Mutating an antibody against an archaeal RelE/ParE toxin

The target was an archaeal toxin of the RelE/ParE family, part of a type II toxin-antitoxin system. Its binding site combined a helical face, carrying both hydrophobic and charged side chains, with a strand near the N-terminus.

Target sequence: MTFTVTLASQPRKFIKKLSEPNLARVFKKLDALSSNPLPKGAKIVEGRREKTYRVRAGDIRILYTVFWEEKVVLISIIDRRPTAYR

Starting antibody Fv: VH: EVQLQQPGPVLVKPGPSVKISCKASGFSSSIVFYHWVKQSHGKSLEWIGLVVSELDLTYYNQQFKGKATLTVDTSSSTAYMDLNSLTSEDSAVYYCTRSTIGSPDMDVWGTGTTVTVSS VL: QIVLTQSPALMAASPGEKVTITCSVSSSVDDEDLHWYQQKSETSPKPWIYGTSNLASGVPVRFSGSGSGTSYSLTISSMEAEDAATYYCQQGDIFNVTFGGGTKLEIK

A model of the two together, with the target as the first chain:
């Protein structure tokens, strides 16, 4: 069963700045989410309006929401350090 | 169903360039990697490079830098390959193919375009 | 630069025979990045096996794939006439794609 992975505006911009090794690492993680949106190491991110999960590709973290009925994984943030709740 | 449509055979003279189109239909909203592959007679498949739809990223096999230029028009779902400075060594079948997030193999292949550079 | 060496380059098999085609990789790769394609004459390659062992849609269950590291194989448990084709292995994440030289499989 395969989920469609989509990227919001911030992840699209962030990806363009990555070196090839880091970009490959991110894409491999996104491919894994397409197969299983709740892998080992996925954690719930507190304090967000939508139910948001977090995984890591090395020192890069990826925040996403899963739309189970539509079989979509929406990537909302990709960055190198935690986004603080403020 | 996703399909990749390429033009039929082309016969060109040495020296100028040729532009080959690859029109996708059945488009999904996933990020698409459009790859180009050369197959010479009696030889295996050679990867030329890729262009990533909607991200404006292009990567080349080093052997094809300066020979091939890859572009994509996201609004028409059409990828393009320009081959310049044509010689008889460029005579081959050229395929466009795709991979996506979730399908990392080349899961859809174009029909191929035979380029013949006249001697 | 990762080189894929397929063996044998050419073989024939009778109906019902077990066939094994190998793909040797010059440096270890992730098995999820190793794929196989079938090409019949005058047609485009078709996806056949992806991520070492997963059959593409419509591929008969007599086909299987296995391997890890530097050694991979495609196996046909019982050869059928429609299996005569050229088979290519391919490795690579998005940016460093290479193909094997192909194995031409003929029916006896």
């Amino acid at each position: 069963m395969t989920f469609t992975v989509t990227l919001a505006s911030q992840p699209r911009k962030f990806i363009k700045k990555l070196s090839e090794p880091n970009l490959a690492r991110v894409f491999k993680k996104l491919d894994a989410l397409s197969s299983n949106p709740l892998p080992k190491g996925a954690k719930i991110v507190e304090g967000r309006r939508e139910k948001t999960y977090r995984v890591r590709a090395g020192d890069i973290r990826i925040l996403y929401t899963v739309f189970w009925e539509e079989k979509v994984v929406l990537i909302s943030i990709i960055d190198r350090r935690p986004t603080a709740y403020r | 169903e996703v399909q990749l449509q390429q033009p039929g055979p082309v016969l060109v003279k040495p020296g100028p360039s040729v532009k080959i189109s690859c029109k996708a239909s059945g488009f999904s909203s996933s990020i698409v990697f459009y790859h180009w592959v050369k197959q010479s007679h009696g030889k295996s498949l050679e990867w030329i490079g890729l262009v990533v739809s909607e991200l404006d990223l292009t990567y080349y096999n080093q052997q094809f830098k300066g020979k091939a230029t890859l572009t994509v028009d996201t609004s028409s779902s059409t990828a393009y390959m320009d081959l310049n400075s044509l010689t008889s060594e460029d005579s081959a079948v050229y395929y466009c193919t795709r991979s996506t997030i979730g399908s990392p193999d080349m899961d859809v292949w174009g029909t191929g375009t035979t380029v013949t550079v006249s001697s | 630069q990762i080189v894929l060496t397929q063996s044998p380059a050419l073989m024939a098999a009778s109906p019902g025979e077990k066939v094994t085609i190998t793909c040797s990789v010059s440096s270890s790769v992730d098995d999820e990045d190793l794929h196989w394609y079938q090409q019949k004459s005058e047609t485009s390659p078709k996806p056949w096996i992806y991520g070492t062992s997963n059959l593409a849609s419509g591929v008969p269950v007599r086909f299987s794939g296995s391997g890890s590291g530097t050694s991979y194989s495609l196996t046909i448990s019982s050869m059928e006439a429609e299996d005569a084709a050229t088979y290519y292995c391919q490795q690579g994440d998005i940016f460093n794609v290479t193909f094997g030289g192909g194995t031409k499989l003929e029916i006896k």

Every structure and every effect on binding described here was predicted by computation, not measured. Numbering runs sequentially along each chain. Antibody residues are marked heavy or light, and all others belong to the target.

At the start, heavy F33, heavy I101 and light I94 surrounded the target's F27, while light F95 lay against L23 and A24. Salt bridges joined heavy E54 to R12, and light D30 and light D33 to K28. This design served as the current lead until another outranked it.

Trial 1 combined heavy L55->V, light I94->L and light F95->S, and predicted affinity fell sharply. The original residues had covered R12, F27 and the L23/A24 patch, respectively. The variant could not be placed reliably on the target, so a loss of hydrophobic packing was only a possible cause.

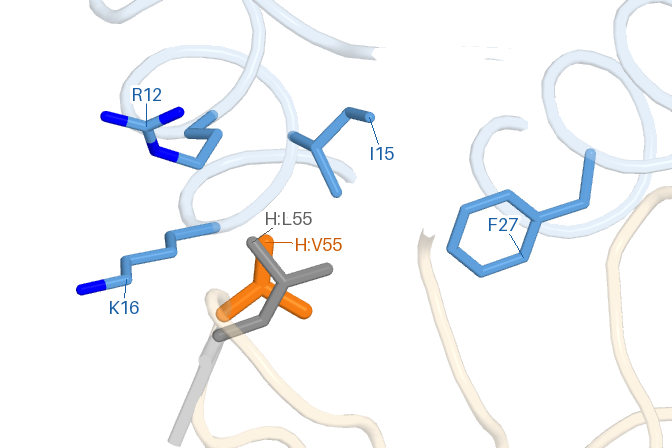
Heavy L55->V is shown near target R12, I15 and F27, with the old side chain gray, the new one orange and target residues blue. Each close-up shows one of several predicted models, with close polar atoms joined by dashes; only those that persist from model to model count as bonds in the text.

Trial 2, with heavy E54->Q, heavy L55->I and light F95->S, ranked far lower than the current lead. It removed the charge paired with R12, reshaped the side chain beside that arginine and took the ring away from L23 and A24. No dependable structure emerged to separate these effects.

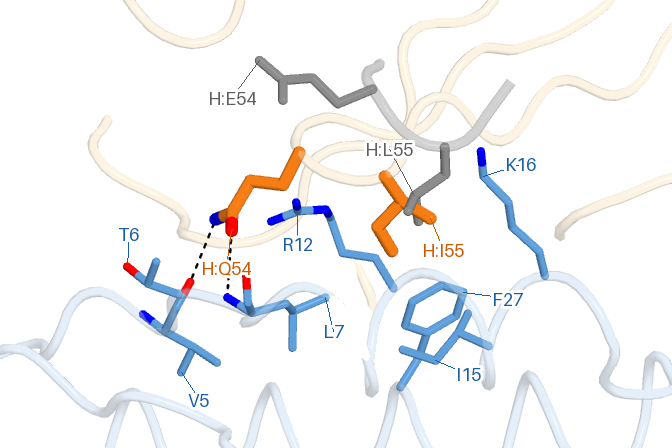
Heavy L55->I and heavy E54->Q are shown near target L7, R12 and I15.

In trial 3, heavy Y59->F, heavy G102->L and light D30->N were predicted to diminish binding greatly. The tyrosine had touched E20, the glycine backbone had hydrogen-bonded to D31, and the aspartate had paired with K28. The new contacts were uncertain, though leucine may have strained a loop shaped around glycine.

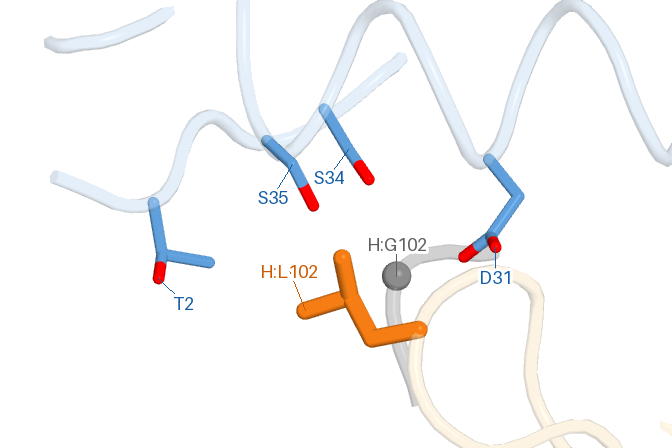
Heavy G102->L is shown near target D31, S34 and S35.

Trial 4 introduced heavy F33->V and heavy Y59->N, and predicted affinity was much lower. Aromatic rings that had rested on F27 and E20 gave way to smaller side chains. That plausibly left gaps, but the complex was too uncertain to show them.

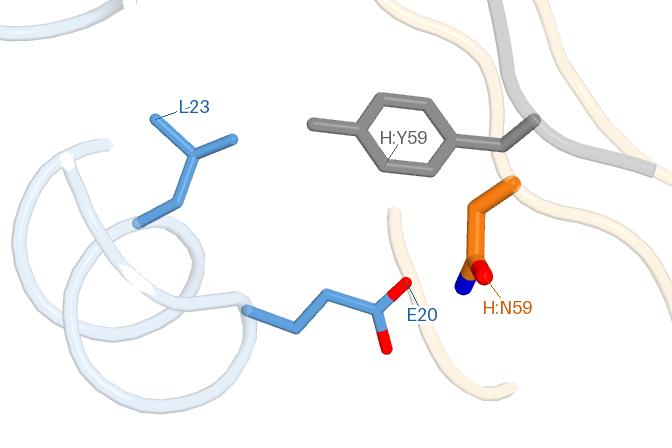
Heavy Y59->N is shown near target E20 and L23.

Trial 5 combined heavy T100->S, light I94->L and light N96->S, and predicted affinity rose. Light L94 kept the contact with F27, heavy S100 grazed D31 where threonine had made no lasting contact, and light position 96 stayed off the target. Elsewhere, heavy L55 gained packing with I15, heavy L57 with F27 and heavy I101 with D31. This may have outweighed losing the hydrogen bond from heavy G102 to D31 and the salt bridge from light D30 to K28. All three mutations were carried forward in the current lead.

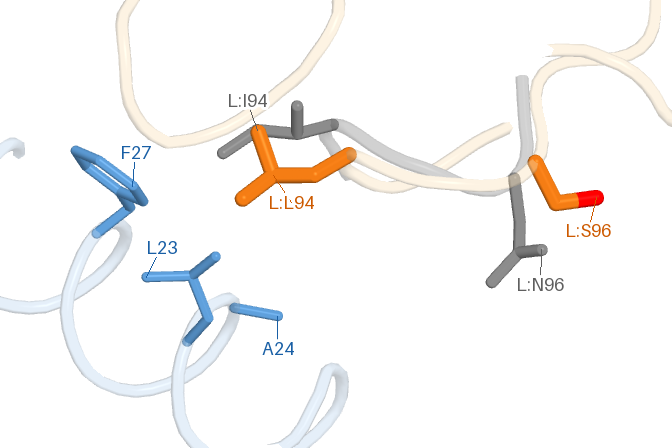
Light I94->L and light N96->S are shown with target L23, A24 and F27.

With heavy S28->T and heavy L55->V, trial 6 ranked far lower. Threonine, like serine, only brushed T4. The leucine had reached R12, I15 and F27, whereas the shorter valine reached only R12, although heavy L57 picked up L23. Thinner packing may have hurt in this setting, but neither mutation was tested alone.

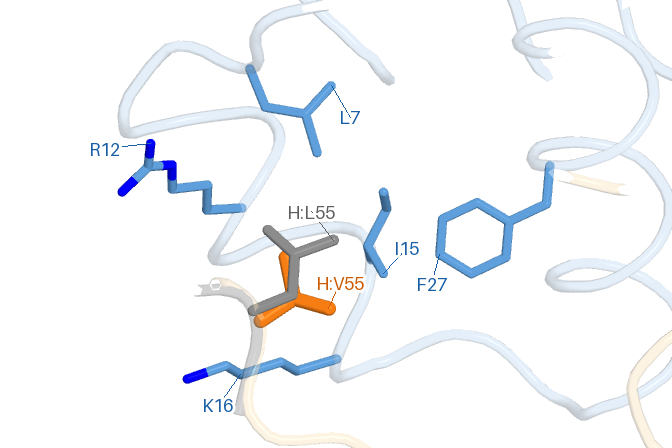
Heavy L55->V is shown near target R12, I15 and F27.

Trial 7 paired heavy E54->Q with light F95->S, and predicted affinity fell steeply. The glutamate had held R12 by a salt bridge and a backbone hydrogen bond, and the phenylalanine had spanned E20, L23 and A24. As with the earlier variants carrying light S95, no reliable binding arrangement appeared, casting suspicion on that small, polar replacement.

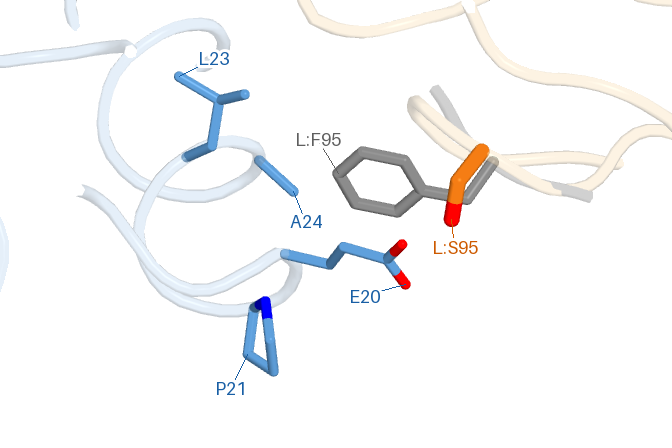
Light F95->S, overlaid on the earlier design's pose, is shown near target E20, L23 and A24.

Trial 8 paired heavy E54->Q with heavy L55->V, and predicted affinity was higher. Glutamine gave up the bonds to R12 but still lay against it, and it hydrogen-bonded to the backbone of V5 and L7. An amide can both donate and accept hydrogen bonds, which suits an exposed strand edge. Valine kept R12 and I15 while releasing F27. Heavy S28 and heavy S30 settled against T4, the former adding a hydrogen bond. Meanwhile, heavy L57 and light L94 left F27, and light D33 lost its salt bridge to K28.

Both mutations entered the current lead, probably because the closer hold on the strand repaid those losses. Each had previously appeared in lower-ranking combinations, so a group's result need not apply to each of its members.

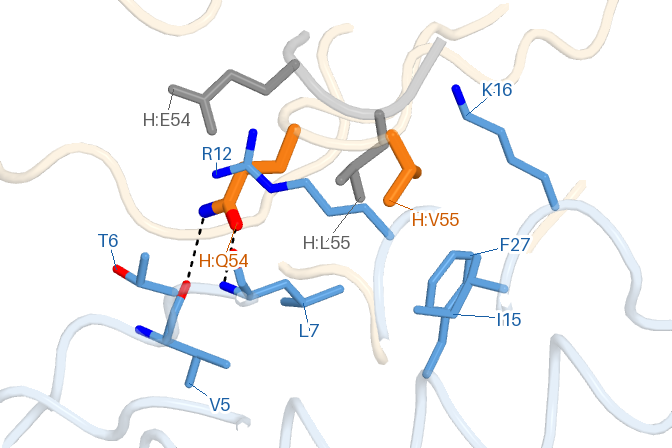
Heavy L55->V and heavy E54->Q are shown near target V5, L7, R12 and I15.

In trial 9, heavy L57->Y and light F95->W were predicted to diminish binding severely. The leucine had lain against K16 and L23, and the phenylalanine against E20, L23, A24 and F27. Larger rings may have crowded the helical face, though no trustworthy structure confirmed this.

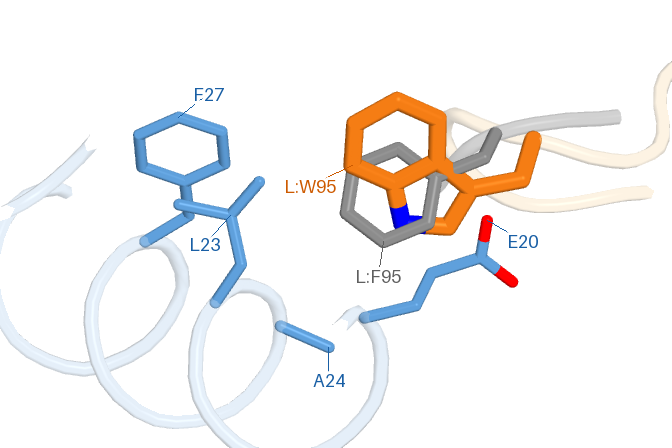
Light F95->W, overlaid on the earlier design's pose, is shown near target L23, A24 and F27.

Trial 10 brought heavy S28->T, heavy S30->P and light F95->S, and ranked much lower. The original serines had hydrogen-bonded to T4 and the V5 backbone. The new geometry was unresolved, but proline cannot donate a hydrogen bond, and the ring over L23 and A24 was again missing.

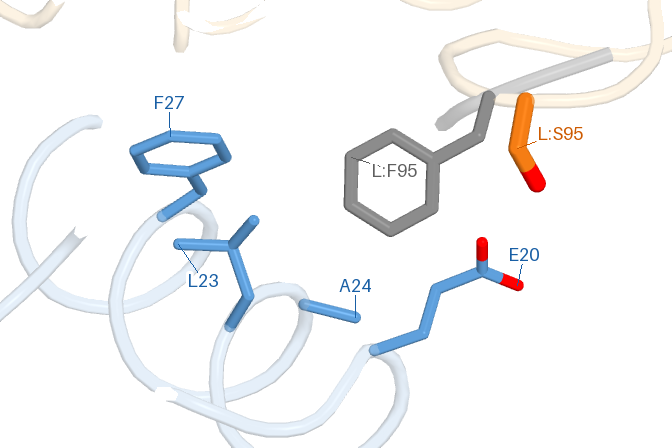
Light F95->S, overlaid on the earlier design's pose, is shown near target E20, L23, A24 and F27.

After heavy S28->Y, heavy Y59->R and light L94->Y in trial 11, predicted affinity was far lower. The serine had contacted T4, the tyrosine E20, and the leucine A24 and K28. Arginine near E20 might seem attractive, but the variant had no credible placement in which to check for a salt bridge.

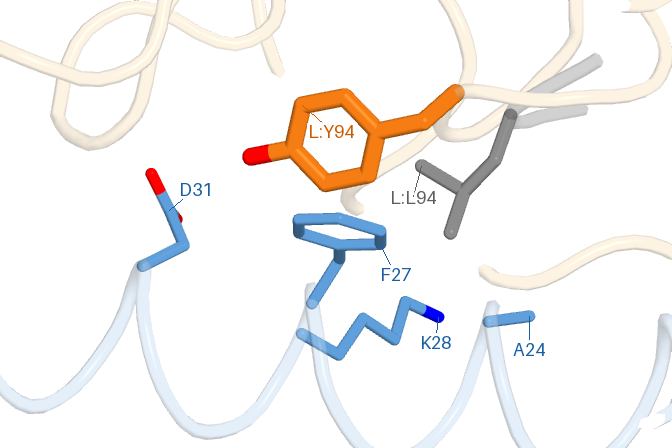
Light L94->Y is shown near target A24, F27 and K28.

Trial 12 made heavy S30->D, heavy I31->L and heavy G102->S, and predicted affinity fell a long way. The first two positions had hydrogen-bonded to the V5 backbone, and the glycine backbone to K28. Either region could have been disturbed, and the uncertain model could not say which.

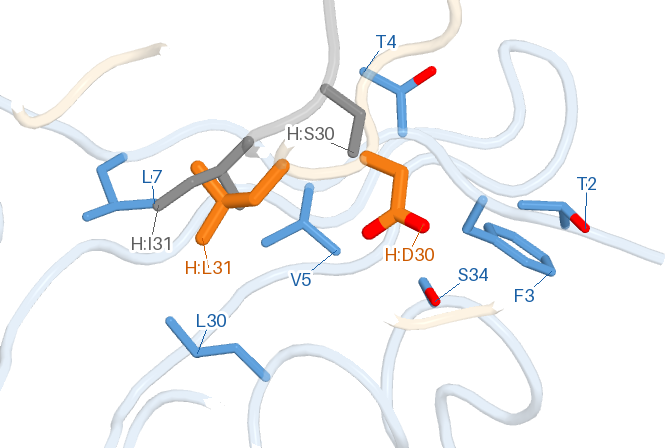
Heavy I31->L and heavy S30->D, overlaid on the earlier design's pose, are shown near target T4, V5 and L7.

Trial 13, carrying heavy I31->M, heavy V55->I and light E32->I, ranked far lower. Methionine exchanged the backbone bond and packing at V5 for contact with L7 and F27. Heavy I55 left R12 and I15 for F27 and a backbone hydrogen bond to K16, while light position 32 remained unengaged. Heavy S28 also lost T4, suggesting that new helical contacts could not compensate for a loosened strand.

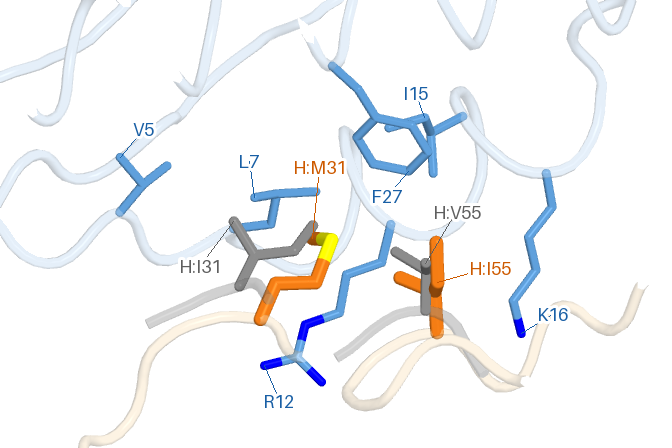
Heavy V55->I and heavy I31->M are shown near target V5, L7, K16 and F27.

In trial 14, heavy V55->Y, heavy I101->F and heavy G102->I were predicted to diminish binding strongly. The valine had fitted against R12 and I15, the isoleucine against F27 and L30, and the glycine had bonded to K28. Every replacement was bulkier, so crowding was plausible, but the new contacts could not be established.

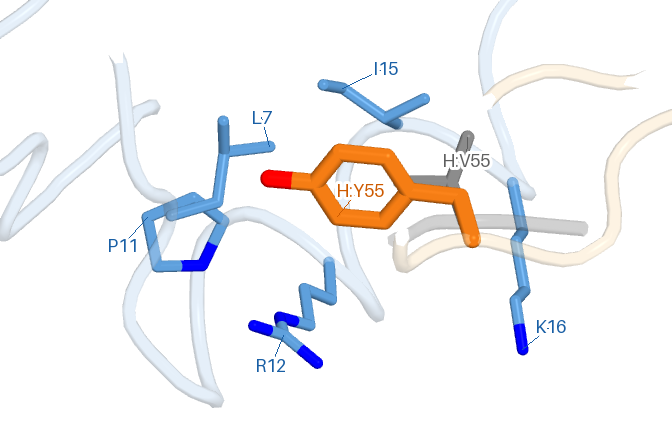
Heavy V55->Y, overlaid on the earlier design's pose, is shown near target R12, I15 and K16.

Trial 15 introduced heavy S29->I, heavy S30->V and heavy S100->F, and predicted affinity fell sharply. Heavy S29 had skimmed T4 and V5, heavy S30 had bonded to the V5 backbone, and heavy S100 had grazed D31. No clear arrangement emerged, perhaps because larger hydrophobic groups suited these partly polar surroundings poorly.

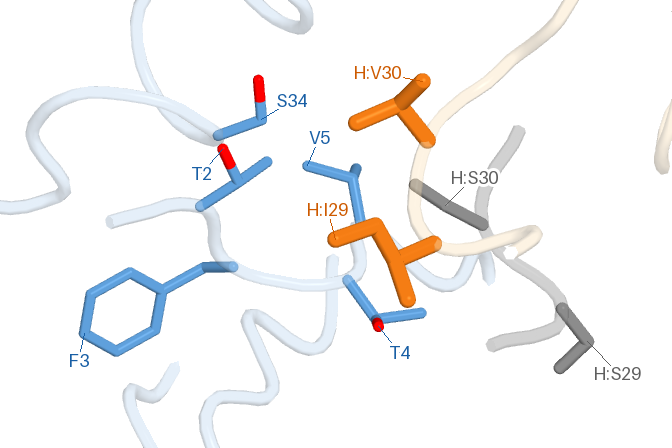
Heavy S30->V and heavy S29->I are shown near target F3, T4 and V5.

With heavy I31->L and heavy M106->F in trial 16, predicted affinity was much lower. Leucine preserved the backbone bond and packing at V5 and added L7, while heavy position 106 stayed clear of the target. Heavy Q54 lost its bond to V5, and packing shifted around T4 and F27. These modest changes did not fully explain so large a fall.

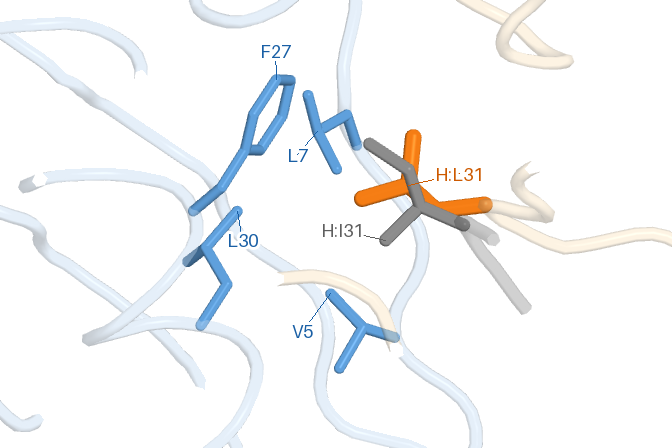
Heavy I31->L is shown near target V5, L7, F27 and L30.

Trial 17 combined heavy S30->N, heavy S100->T and light F95->I, and ranked far lower. Asparagine kept T4 but lost the V5 hydrogen bond, threonine withdrew from D31, and isoleucine retained only E20 from the ring's broad footprint. Heavy S28 and heavy I31 lost their bonds to the strand too. A restored salt bridge between light D33 and K28 was apparently insufficient compensation.

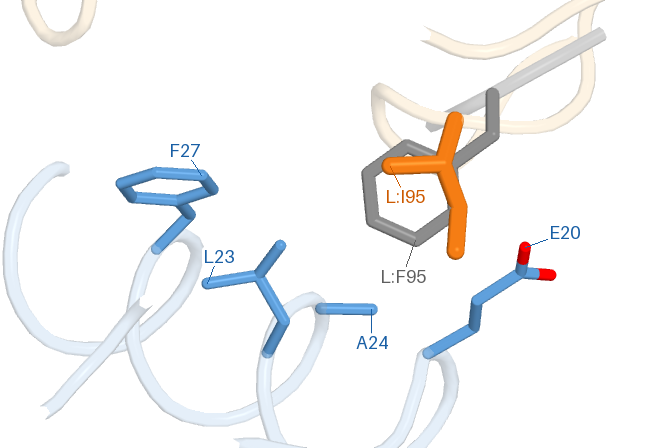
Light F95->I is shown near target E20, L23, A24 and F27.

In trial 18, heavy S30->Y, heavy Q54->R and heavy G102->Q were predicted to diminish binding greatly. The replaced residues had all made hydrogen bonds, to the strand or to K28. Arginine may also have been repelled by R12, although the complex could not be modelled with confidence.

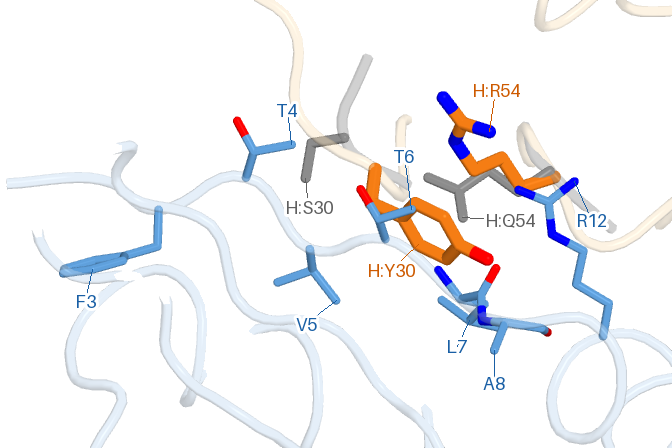
Heavy S30->Y and heavy Q54->R, overlaid on the earlier design's pose, are shown near target T4, V5, L7 and R12.

The best design overall came from trial 8 and carried heavy E54->Q, heavy L55->V, heavy T100->S, light I94->L and light N96->S. It ranked far higher than the start, with a confidently predicted interface.

Final sequence: VH: EVQLQQPGPVLVKPGPSVKISCKASGFSSSIVFYHWVKQSHGKSLEWIGLVVSQVDLTYYNQQFKGKATLTVDTSSSTAYMDLNSLTSEDSAVYYCTRSSIGSPDMDVWGTGTTVTVSS VL: QIVLTQSPALMAASPGEKVTITCSVSSSVDDEDLHWYQQKSETSPKPWIYGTSNLASGVPVRFSGSGSGTSYSLTISSMEAEDAATYYCQQGDLFSVTFGGGTKLEIK

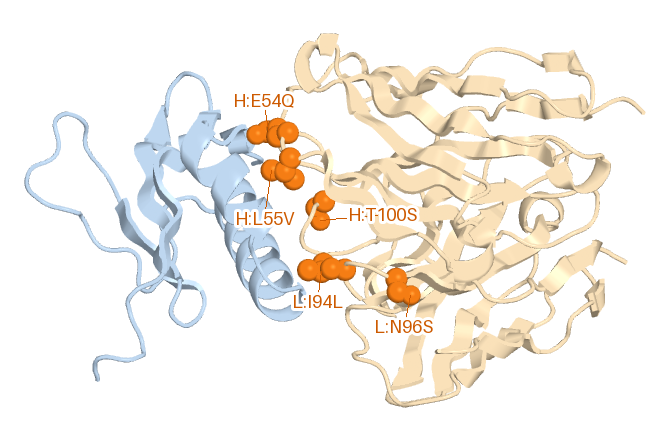
The whole final complex is shown with the target pale blue, the binder pale orange and side chains that differ from the start as orange spheres.

The predictions favored a binder that held the strand and the helical face together. Along T4, V5 and L7, that meant small hydroxyl side chains at heavy S28 and heavy S30, backbone pairing from heavy I31, and a neutral amide at heavy Q54, accompanied by compact heavy V55 against R12 and I15. On the helical face, it meant hydrophobic heavy F33, heavy V52 and heavy I101 around F27, aliphatic heavy L57 and light L94 alongside, heavy Y59 against E20, and the ring of light F95 across L23 and A24.

The predictions disfavored every combination that replaced light F95, gave heavy G102 a side chain or enlarged the serines beside the strand, although none of these changes was tested alone. The starting salt bridges appeared dispensable when hydrogen bonds to the strand and well-fitted hydrophobic packing were both in place.